Our target is an SRPBCC family protein from Mycobacteriales: MCAMSLGYVPVTVESTCRTSAATAMEVIAPIDLPTIFTGMGPLPAVREVRDQSGPWDTAGNTRTVVLSDGSTAREELTGYTRARHFSYELTEFTGTMRRLVAKVDGEWTFTPAGRNSLVRWTYSFFPHPGRTRLVRYIVAPLWRRYATATLARAIREAEQATV

Our starting antibody Fv, numbered sequentially along each chain, is: VH: QVQLVQSGAEVKKPGSSVKVSCKASGGTVTFSSTHWVRQAPGQGLEWMGGITLSDGETDYNQRFKGRVTITADESTSTAYMELSSLRSEDTAVYYCARFASEEGEDEDVVYWGQGTLVTVSS VL: DIVMTQTPLSLSVTPGQPASISCRSSQSVTKNSGRSYLHWYLQKPGQSPQLLIYFASRRASGVPDRFSGSGSGTDFTLKISRVEAEDVGVYYCMQALRGPRTFGQGTKLEIK

Modelled complex:
Amino acid sequence: MCAMSLGYVPVTVESTCRTSAATAMEVIAPIDLPTIFTGMGPLPAVREVRDQSGPWDTAGNTRTVVLSDGSTAREELTGYTRARHFSYELTEFTGTMRRLVAKVDGEWTFTPAGRNSLVRWTYSFFPHPGRTRLVRYIVAPLWRRYATATLARAIREAEQATV
Amino acid sequence: QVQLVQSGAEVKKPGSSVKVSCKASGGTVTFSSTHWVRQAPGQGLEWMGGITLSDGETDYNQRFKGRVTITADESTSTAYMELSSLRSEDTAVYYCARFASEEGEDEDVVYWGQGTLVTVSS
Amino acid sequence: DIVMTQTPLSLSVTPGQPASISCRSSQSVTKNSGRSYLHWYLQKPGQSPQLLIYFASRRASGVPDRFSGSGSGTDFTLKISRVEAEDVGVYYCMQALRGPRTFGQGTKLEIK
Repeated sequence: MCAMSLGYVPVTVESTCRTSAATAMEVIAPIDLPTIFTGMGPLPAVREVRDQSGPWDTAGNTRTVVLSDGSTAREELTGYTRARHFSYELTEFTGTMRRLVAKVDGEWTFTPAGRNSLVRWTYSFFPHPGRTRLVRYIVAPLWRRYATATLARAIREAEQATV
Repeated sequence: QVQLVQSGAEVKKPGSSVKVSCKASGGTVTFSSTHWVRQAPGQGLEWMGGITLSDGETDYNQRFKGRVTITADESTSTAYMELSSLRSEDTAVYYCARFASEEGEDEDVVYWGQGTLVTVSS
Repeated sequence: DIVMTQTPLSLSVTPGQPASISCRSSQSVTKNSGRSYLHWYLQKPGQSPQLLIYFASRRASGVPDRFSGSGSGTDFTLKISRVEAEDVGVYYCMQALRGPRTFGQGTKLEIK
């Protein structure tokens, strides 16, 4: 099944982390979002997180993500399996994203790779009707660049975590 | 198994520099970062700085005002810390600590060197 | 710099009895996500430091389950449920949230 034939637009980035999968996930899942989402071109940084309902290791917890352009989204942690995987859903977008997408689903996987781990992040846009081509051909390529840089910052934090 | 072996004790005069090495041997591990911590006689621990090995980026304690340089040579599994413009209050034991992952291990480990005494006296 | 304050600075414990060490920080060392960047190290006599507890509550590899850590924000505790002779040394907490990384002053644990 080709991504171009689906009603959603997935973007996957991946990179090697010089830690175990367990350490990489321990750092990345609860990471302070402003430290890794620093903005890129028209794509805003994360300014802060508000109203987090609990630790970011328990499915069902929610929080509000506030972006540097003043827009917000609601995030729910939807899955968490230690040293393997976590997933989340973004809804209730304000600003420009409200007009483009109904939601975003995010997934991070952590896979042992010899002495390293492979960190994979899939960020799936769910466009409103009539917006799929704009999201697929304009938004997603810009997002891929931003996500690649964001992933690198997250991995750097994991590689420094316990000393 | 894996050991971190640091270079030997040094006696230095004020105003000079010292370079301490930290070599890994005895196994196959991937280090993600290396940090340097010192301990003056009878005192606690003080973090000096660190290096992330994947990209060579460094982070230093500003207390040392640019006197610390941390480098690494992955081909020899050796990290270095150089402290310049030495003062008597720099007399301490200098430790390296290296963050590592091993094949088949779920958890990472921190290895510590044996420490290197640097004595600064006039 | 975040100042880390340990209490007590010295502790004498009969073998088999519990011990508790407090670490208080001058600023929160817990990120908004709930992760506390607070680690505990033990330096046994004549040895280099070793990691005991990371992220406030996670035991490092090879650390006995009689060691436990707890706390969040500015207030953290290391507990040893039953002290053994091999537990003698100086215990340090350390924060890794904000540069520079900083240690507490240490708590010397002795037998008897």

Every structure and binding effect here is inferred by computation rather than measured.

We begin with light S33G, whose predicted effect on binding is favorable. The serine, in CDR-L1, rests on target P30 and hydrogen bonds to its backbone. Glycine only grazes target Q52 and P55, and heavy E57 stops packing against target R156, so the contacts don't explain the gain. We carry this replacement forward in the running best.

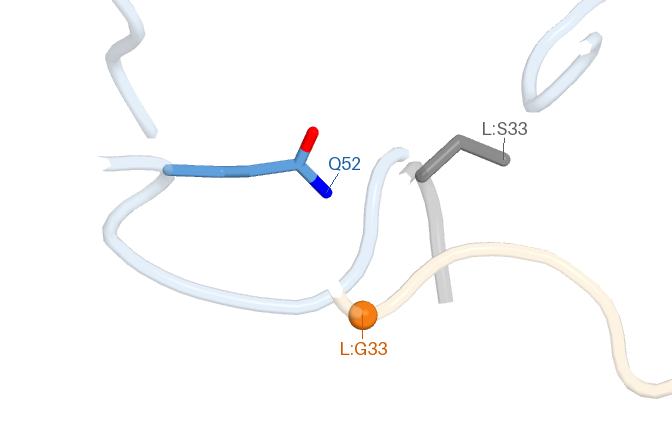
Light S33G near target Q52, with the old binder laid onto the new pose, the old side chain gray, the new residue orange and the target blue. Dashes in these pictures mark polar contacts in a single prediction; the description keeps to bonds found in a majority of the models.

Once heavy D106L and light R35H are in the sequence, predicted affinity is lower. Heavy 106, in CDR-H3, bonds to target S20 through its backbone, and leucine does the same. In CDR-L1, histidine keeps the arginine's hydrogen bond to the target E26 backbone and its contact with P30, but trades the E26 salt bridge for packing. Light N32 also loses a backbone bond to target Q52. Either replacement could be responsible, and we keep neither.

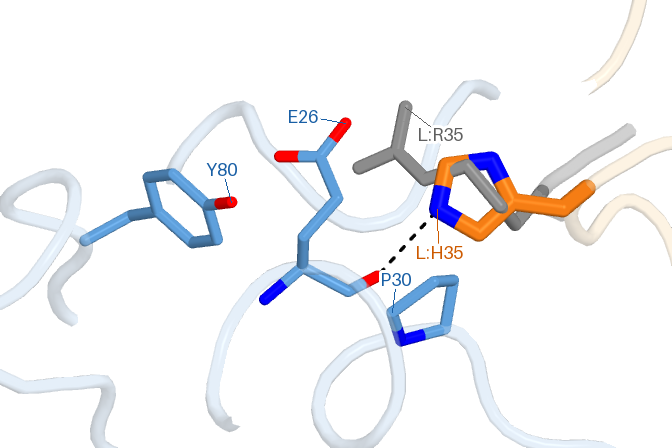
Light R35H with target E26, P30 and Y80.

The next step pairs heavy S33I with heavy F99Y, and the affinity prediction comes back about flat. In CDR-H1, isoleucine gives up the serine's hydrogen bond to the target E159 backbone and makes only glancing contact. In CDR-H3, phenylalanine lies against target T23, E159 and T162, while tyrosine hydrogen bonds to T23 and lies against T162 and V163. A hydroxyl gained may offset a hydroxyl lost, or both may matter little. The running best stands.

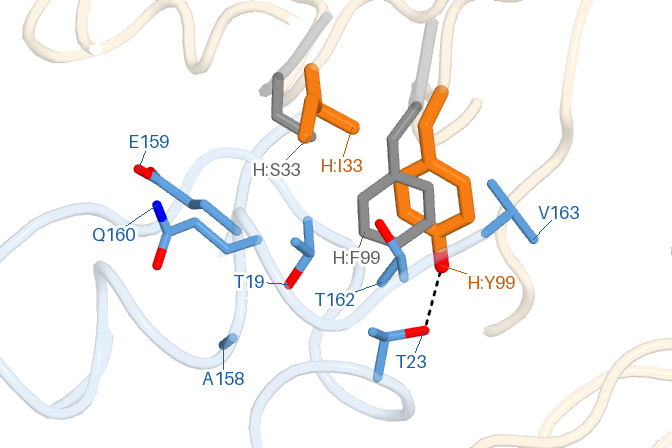
Heavy S33I and F99Y among target residues including T23, E159, Q160 and T162.

For heavy S32T, the computed effect on binding is unfavorable. This CDR-H1 serine sits against target R18 and E159 and hydrogen bonds to the E159 backbone. Threonine keeps the hydroxyl and adds a methyl, which might crowd the site. But the variant cannot be placed reliably on the target, so that remains a guess, and we stay with serine.

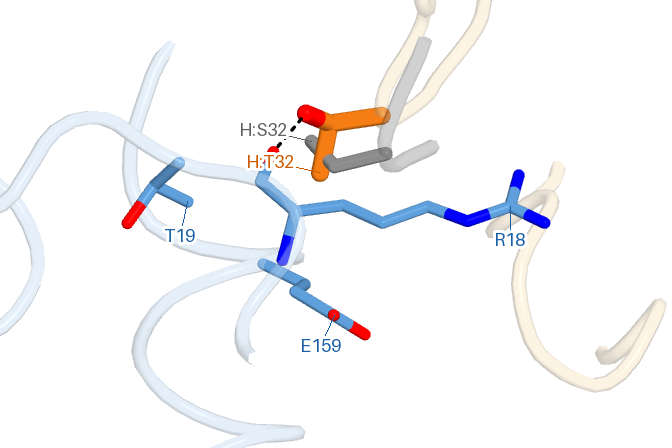
Heavy S32T with target R18, T19 and E159.

With heavy H35W in place, expected affinity is essentially unchanged. The CDR-H1 histidine leans on V163, the target's last residue, whereas the larger tryptophan only brushes T162 and V163. Nearby contacts reshuffle: heavy F99 picks up target V163, and heavy S32 loses its bond to target E159. The extra ring surface seems to buy nothing, and histidine stays.

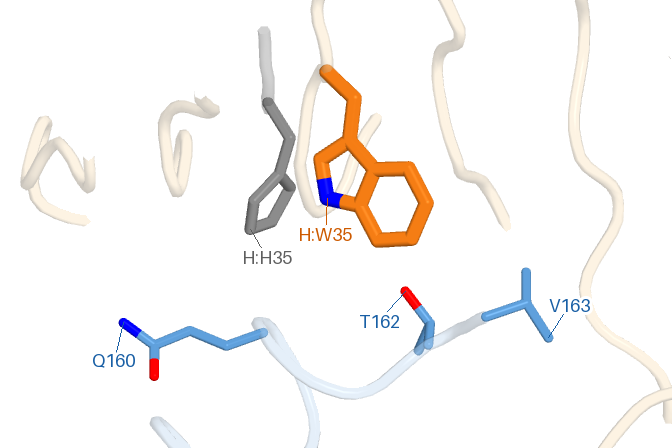
Heavy H35W with target Q160, T162 and V163.

Now take light R35L: the affinity prediction goes up. The arginine has a salt bridge to target E26, a hydrogen bond to its backbone, and contact with P30. Leucine instead packs against target E26 and V27. Elsewhere, light K31 gains a salt bridge to target E157, and heavy-chain contacts shift in both directions. A plausible reading is that this stretch of helix suits a nonpolar partner, especially as light R58 already pairs with the charge on target E26. Leucine joins the running best.

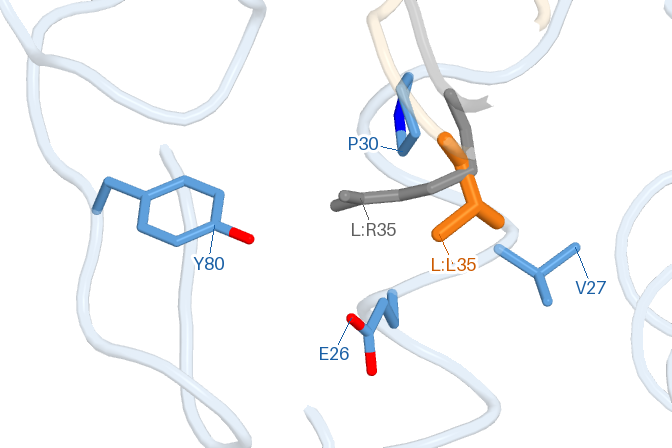
Light R35L with target E26, V27, P30 and Y80.

Staying in CDR-L1, light G33Y has a roughly neutral predicted effect on binding. In the running best, the glycine now makes a backbone-to-backbone hydrogen bond with target W56. Tyrosine exchanges that for packing along target Q52, G54 and P55, perhaps an even trade. Notice that a large ring is tolerated, so small size alone is unlikely to explain glycine's advantage over serine. We keep glycine.

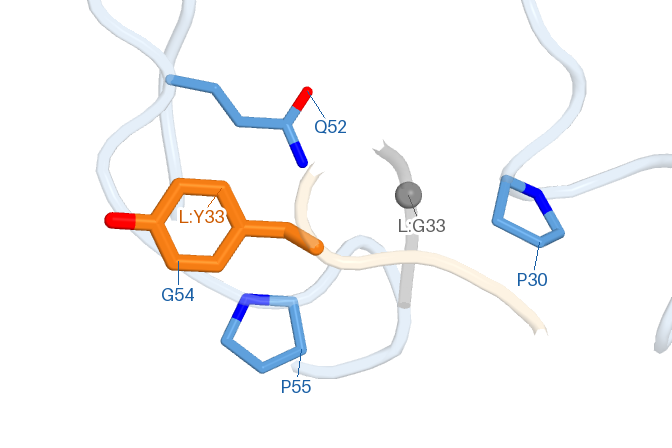
Light G33Y with target P30, Q52, G54 and P55.

Once light R58Q goes in, modelled affinity is lower. This CDR-L2 arginine forms a salt bridge with target E26, though it also lies near the positive target R82. Neutral glutamine avoids that repulsion but hardly reaches E26, and the bond between light G33 and target W56 disappears too. The salt bridge appears to be worth more than the repulsion costs, perhaps because light L35 offers no charge to stand in for it. Arginine remains.

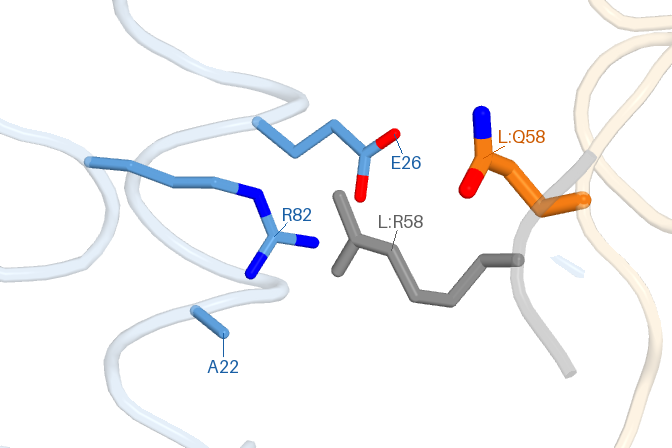
Light R58Q with target A22, E26 and R82.

We then check heavy F31E together with heavy E103L, and the affinity prediction points down. In CDR-H1, the phenylalanine's backbone hydrogen bonds to target R18, while glutamate scarcely meets that arginine despite its complementary charge. In CDR-H3, leucine packs against target G114 and R115 just as the glutamate does. The lost bond makes heavy 31 a suspect, but this step cannot separate the replacements, and both are dropped.

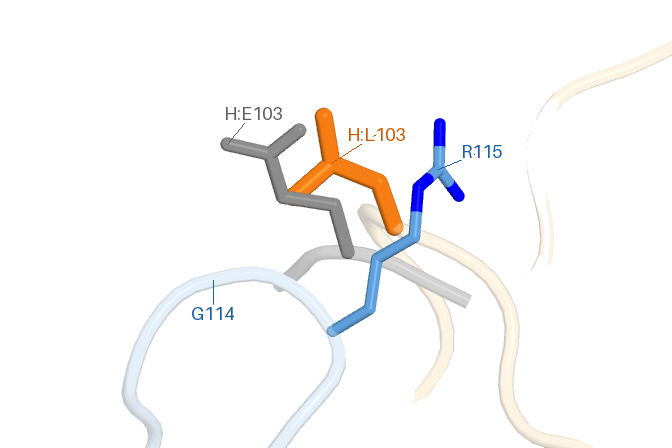
Heavy E103L with target G114 and R115.

The computed effect of heavy T30E on binding is close to nil. Both side chains at this CDR-H1 position rest against target R18, and glutamate adds a hydrogen bond to target N116. Meanwhile, light G33 loses its bond to target W56, and light F55 comes off target E26. Gains and losses may cancel, and the running best keeps threonine.

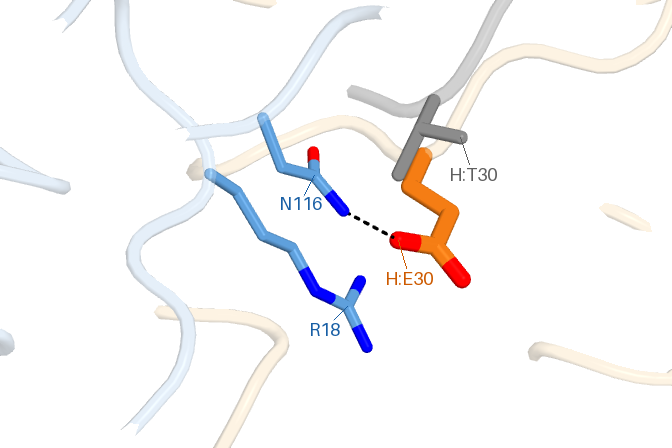
Heavy T30E with target R18 and N116.

Put light Y37P into the sequence, and predicted affinity is lower. The CDR-L1 tyrosine hydrogen bonds to target E157 and packs against A161, while proline makes no lasting contact with the target. It has neither the reach nor the hydroxyl, which probably explains the loss, and its rigid ring may also strain the backbone. We retain tyrosine.

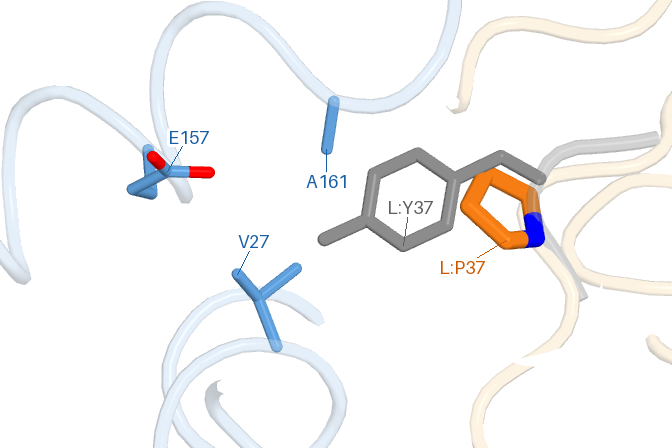
Light Y37P with target V27, E157 and A161.

For heavy F99R with heavy S101L, both in CDR-H3, the affinity prediction reads up. Where phenylalanine packs against target T19 and T162, arginine hydrogen bonds to T162 and to the backbone of target A158 and E159. These lie at the end of a helix, where exposed carbonyls should suit a positive hydrogen-bond donor. Leucine gives up the serine's bond to the target R115 backbone and its contact with T19, and lies against S20 and R115. The arginine is a tempting explanation, but neither replacement is tested alone. Both enter the running best.

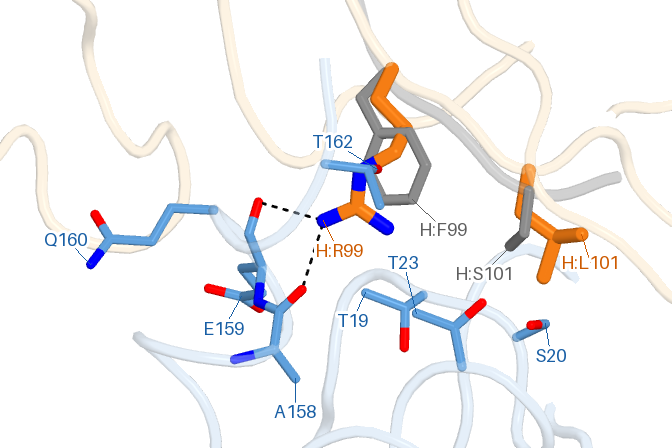
Heavy F99R and S101L among target residues including S20, A158, E159 and T162.

Next come heavy D108T and light Y37R, whose predicted effect on binding is strongly unfavorable. The CDR-H3 aspartate hydrogen bonds to target S20, both side chain and backbone, and to T23, near the start of a helix where negative charge is usually welcome. Threonine loses that network and simply touches target T162. In CDR-L1, arginine forms a salt bridge with target E157 but lacks the tyrosine's packing against A161. Heavy R99 also loses its bond to target A158. The broken network may well contribute, though we cannot divide the blame, and neither replacement is kept.

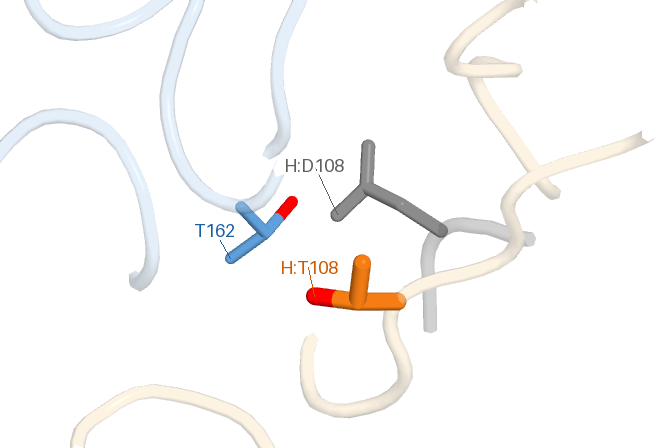
Heavy D108T with target T162, the old binder laid onto the new pose.

Once light K31N is in the sequence, expected affinity is higher. The CDR-L1 lysine packs against target D32 and forms a salt bridge with E157. Asparagine keeps the D32 contact and hydrogen bonds to the target P30 backbone instead, while its neighbor, light N32, also settles against target D32. A short amide may seat this loop better than a long, flexible lysine does. We carry it forward.

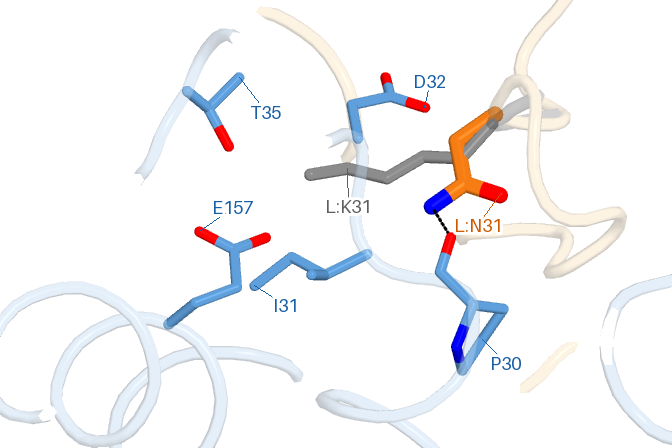
Light K31N among target residues including P30, D32 and E157.

That brings us to the overall best, which carries heavy F99R and S101L with light K31N, S33G and R35L. It is predicted to bind far better than the start, and its interface is modelled with confidence.

Here is its sequence: VH: QVQLVQSGAEVKKPGSSVKVSCKASGGTVTFSSTHWVRQAPGQGLEWMGGITLSDGETDYNQRFKGRVTITADESTSTAYMELSSLRSEDTAVYYCARRALEEGEDEDVVYWGQGTLVTVSS VL: DIVMTQTPLSLSVTPGQPASISCRSSQSVTNNGGLSYLHWYLQKPGQSPQLLIYFASRRASGVPDRFSGSGSGTDFTLKISRVEAEDVGVYYCMQALRGPRTFGQGTKLEIK

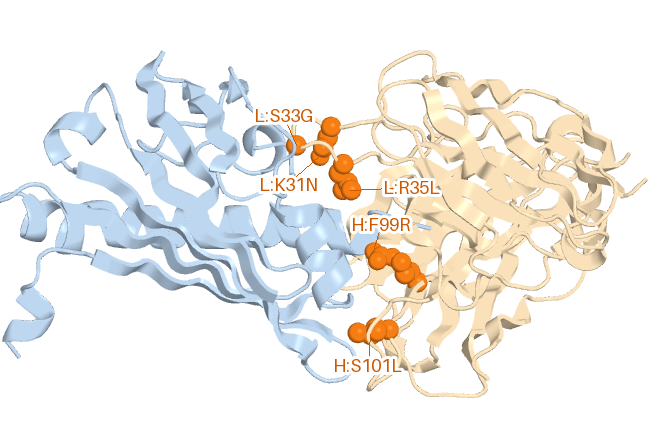
The whole final complex, target pale blue and binder pale orange, with side chains that differ from the start shown as orange spheres.

So what does this target want? At its C-terminal helix and tail, the predictions favor hydrogen-bond donors: serine at heavy 32, tyrosine at light 37, and arginine at heavy 99, accompanied by leucine at heavy 101. At target S20 and T23, they favor keeping aspartate at heavy 108, though that evidence also comes from a paired step. Along target E26 to D32, they favor a positive charge at light 58, a nonpolar leucine at light 35, a short amide at light 31, and glycine at light 33, where tyrosine does about as well.

The predictions argue against threonine at heavy 32, proline at light 37 and glutamine at light 58, and most strongly against replacing heavy D108 and light Y37 together with threonine and arginine. Extra bulk at heavy 35 or extra charge at heavy 30 earns nothing. And each salt bridge needs judging in its own setting: the predictions favor keeping the one at light 58, while trading those at light 35 and 31 for close packing and a hydrogen bond to the target's backbone.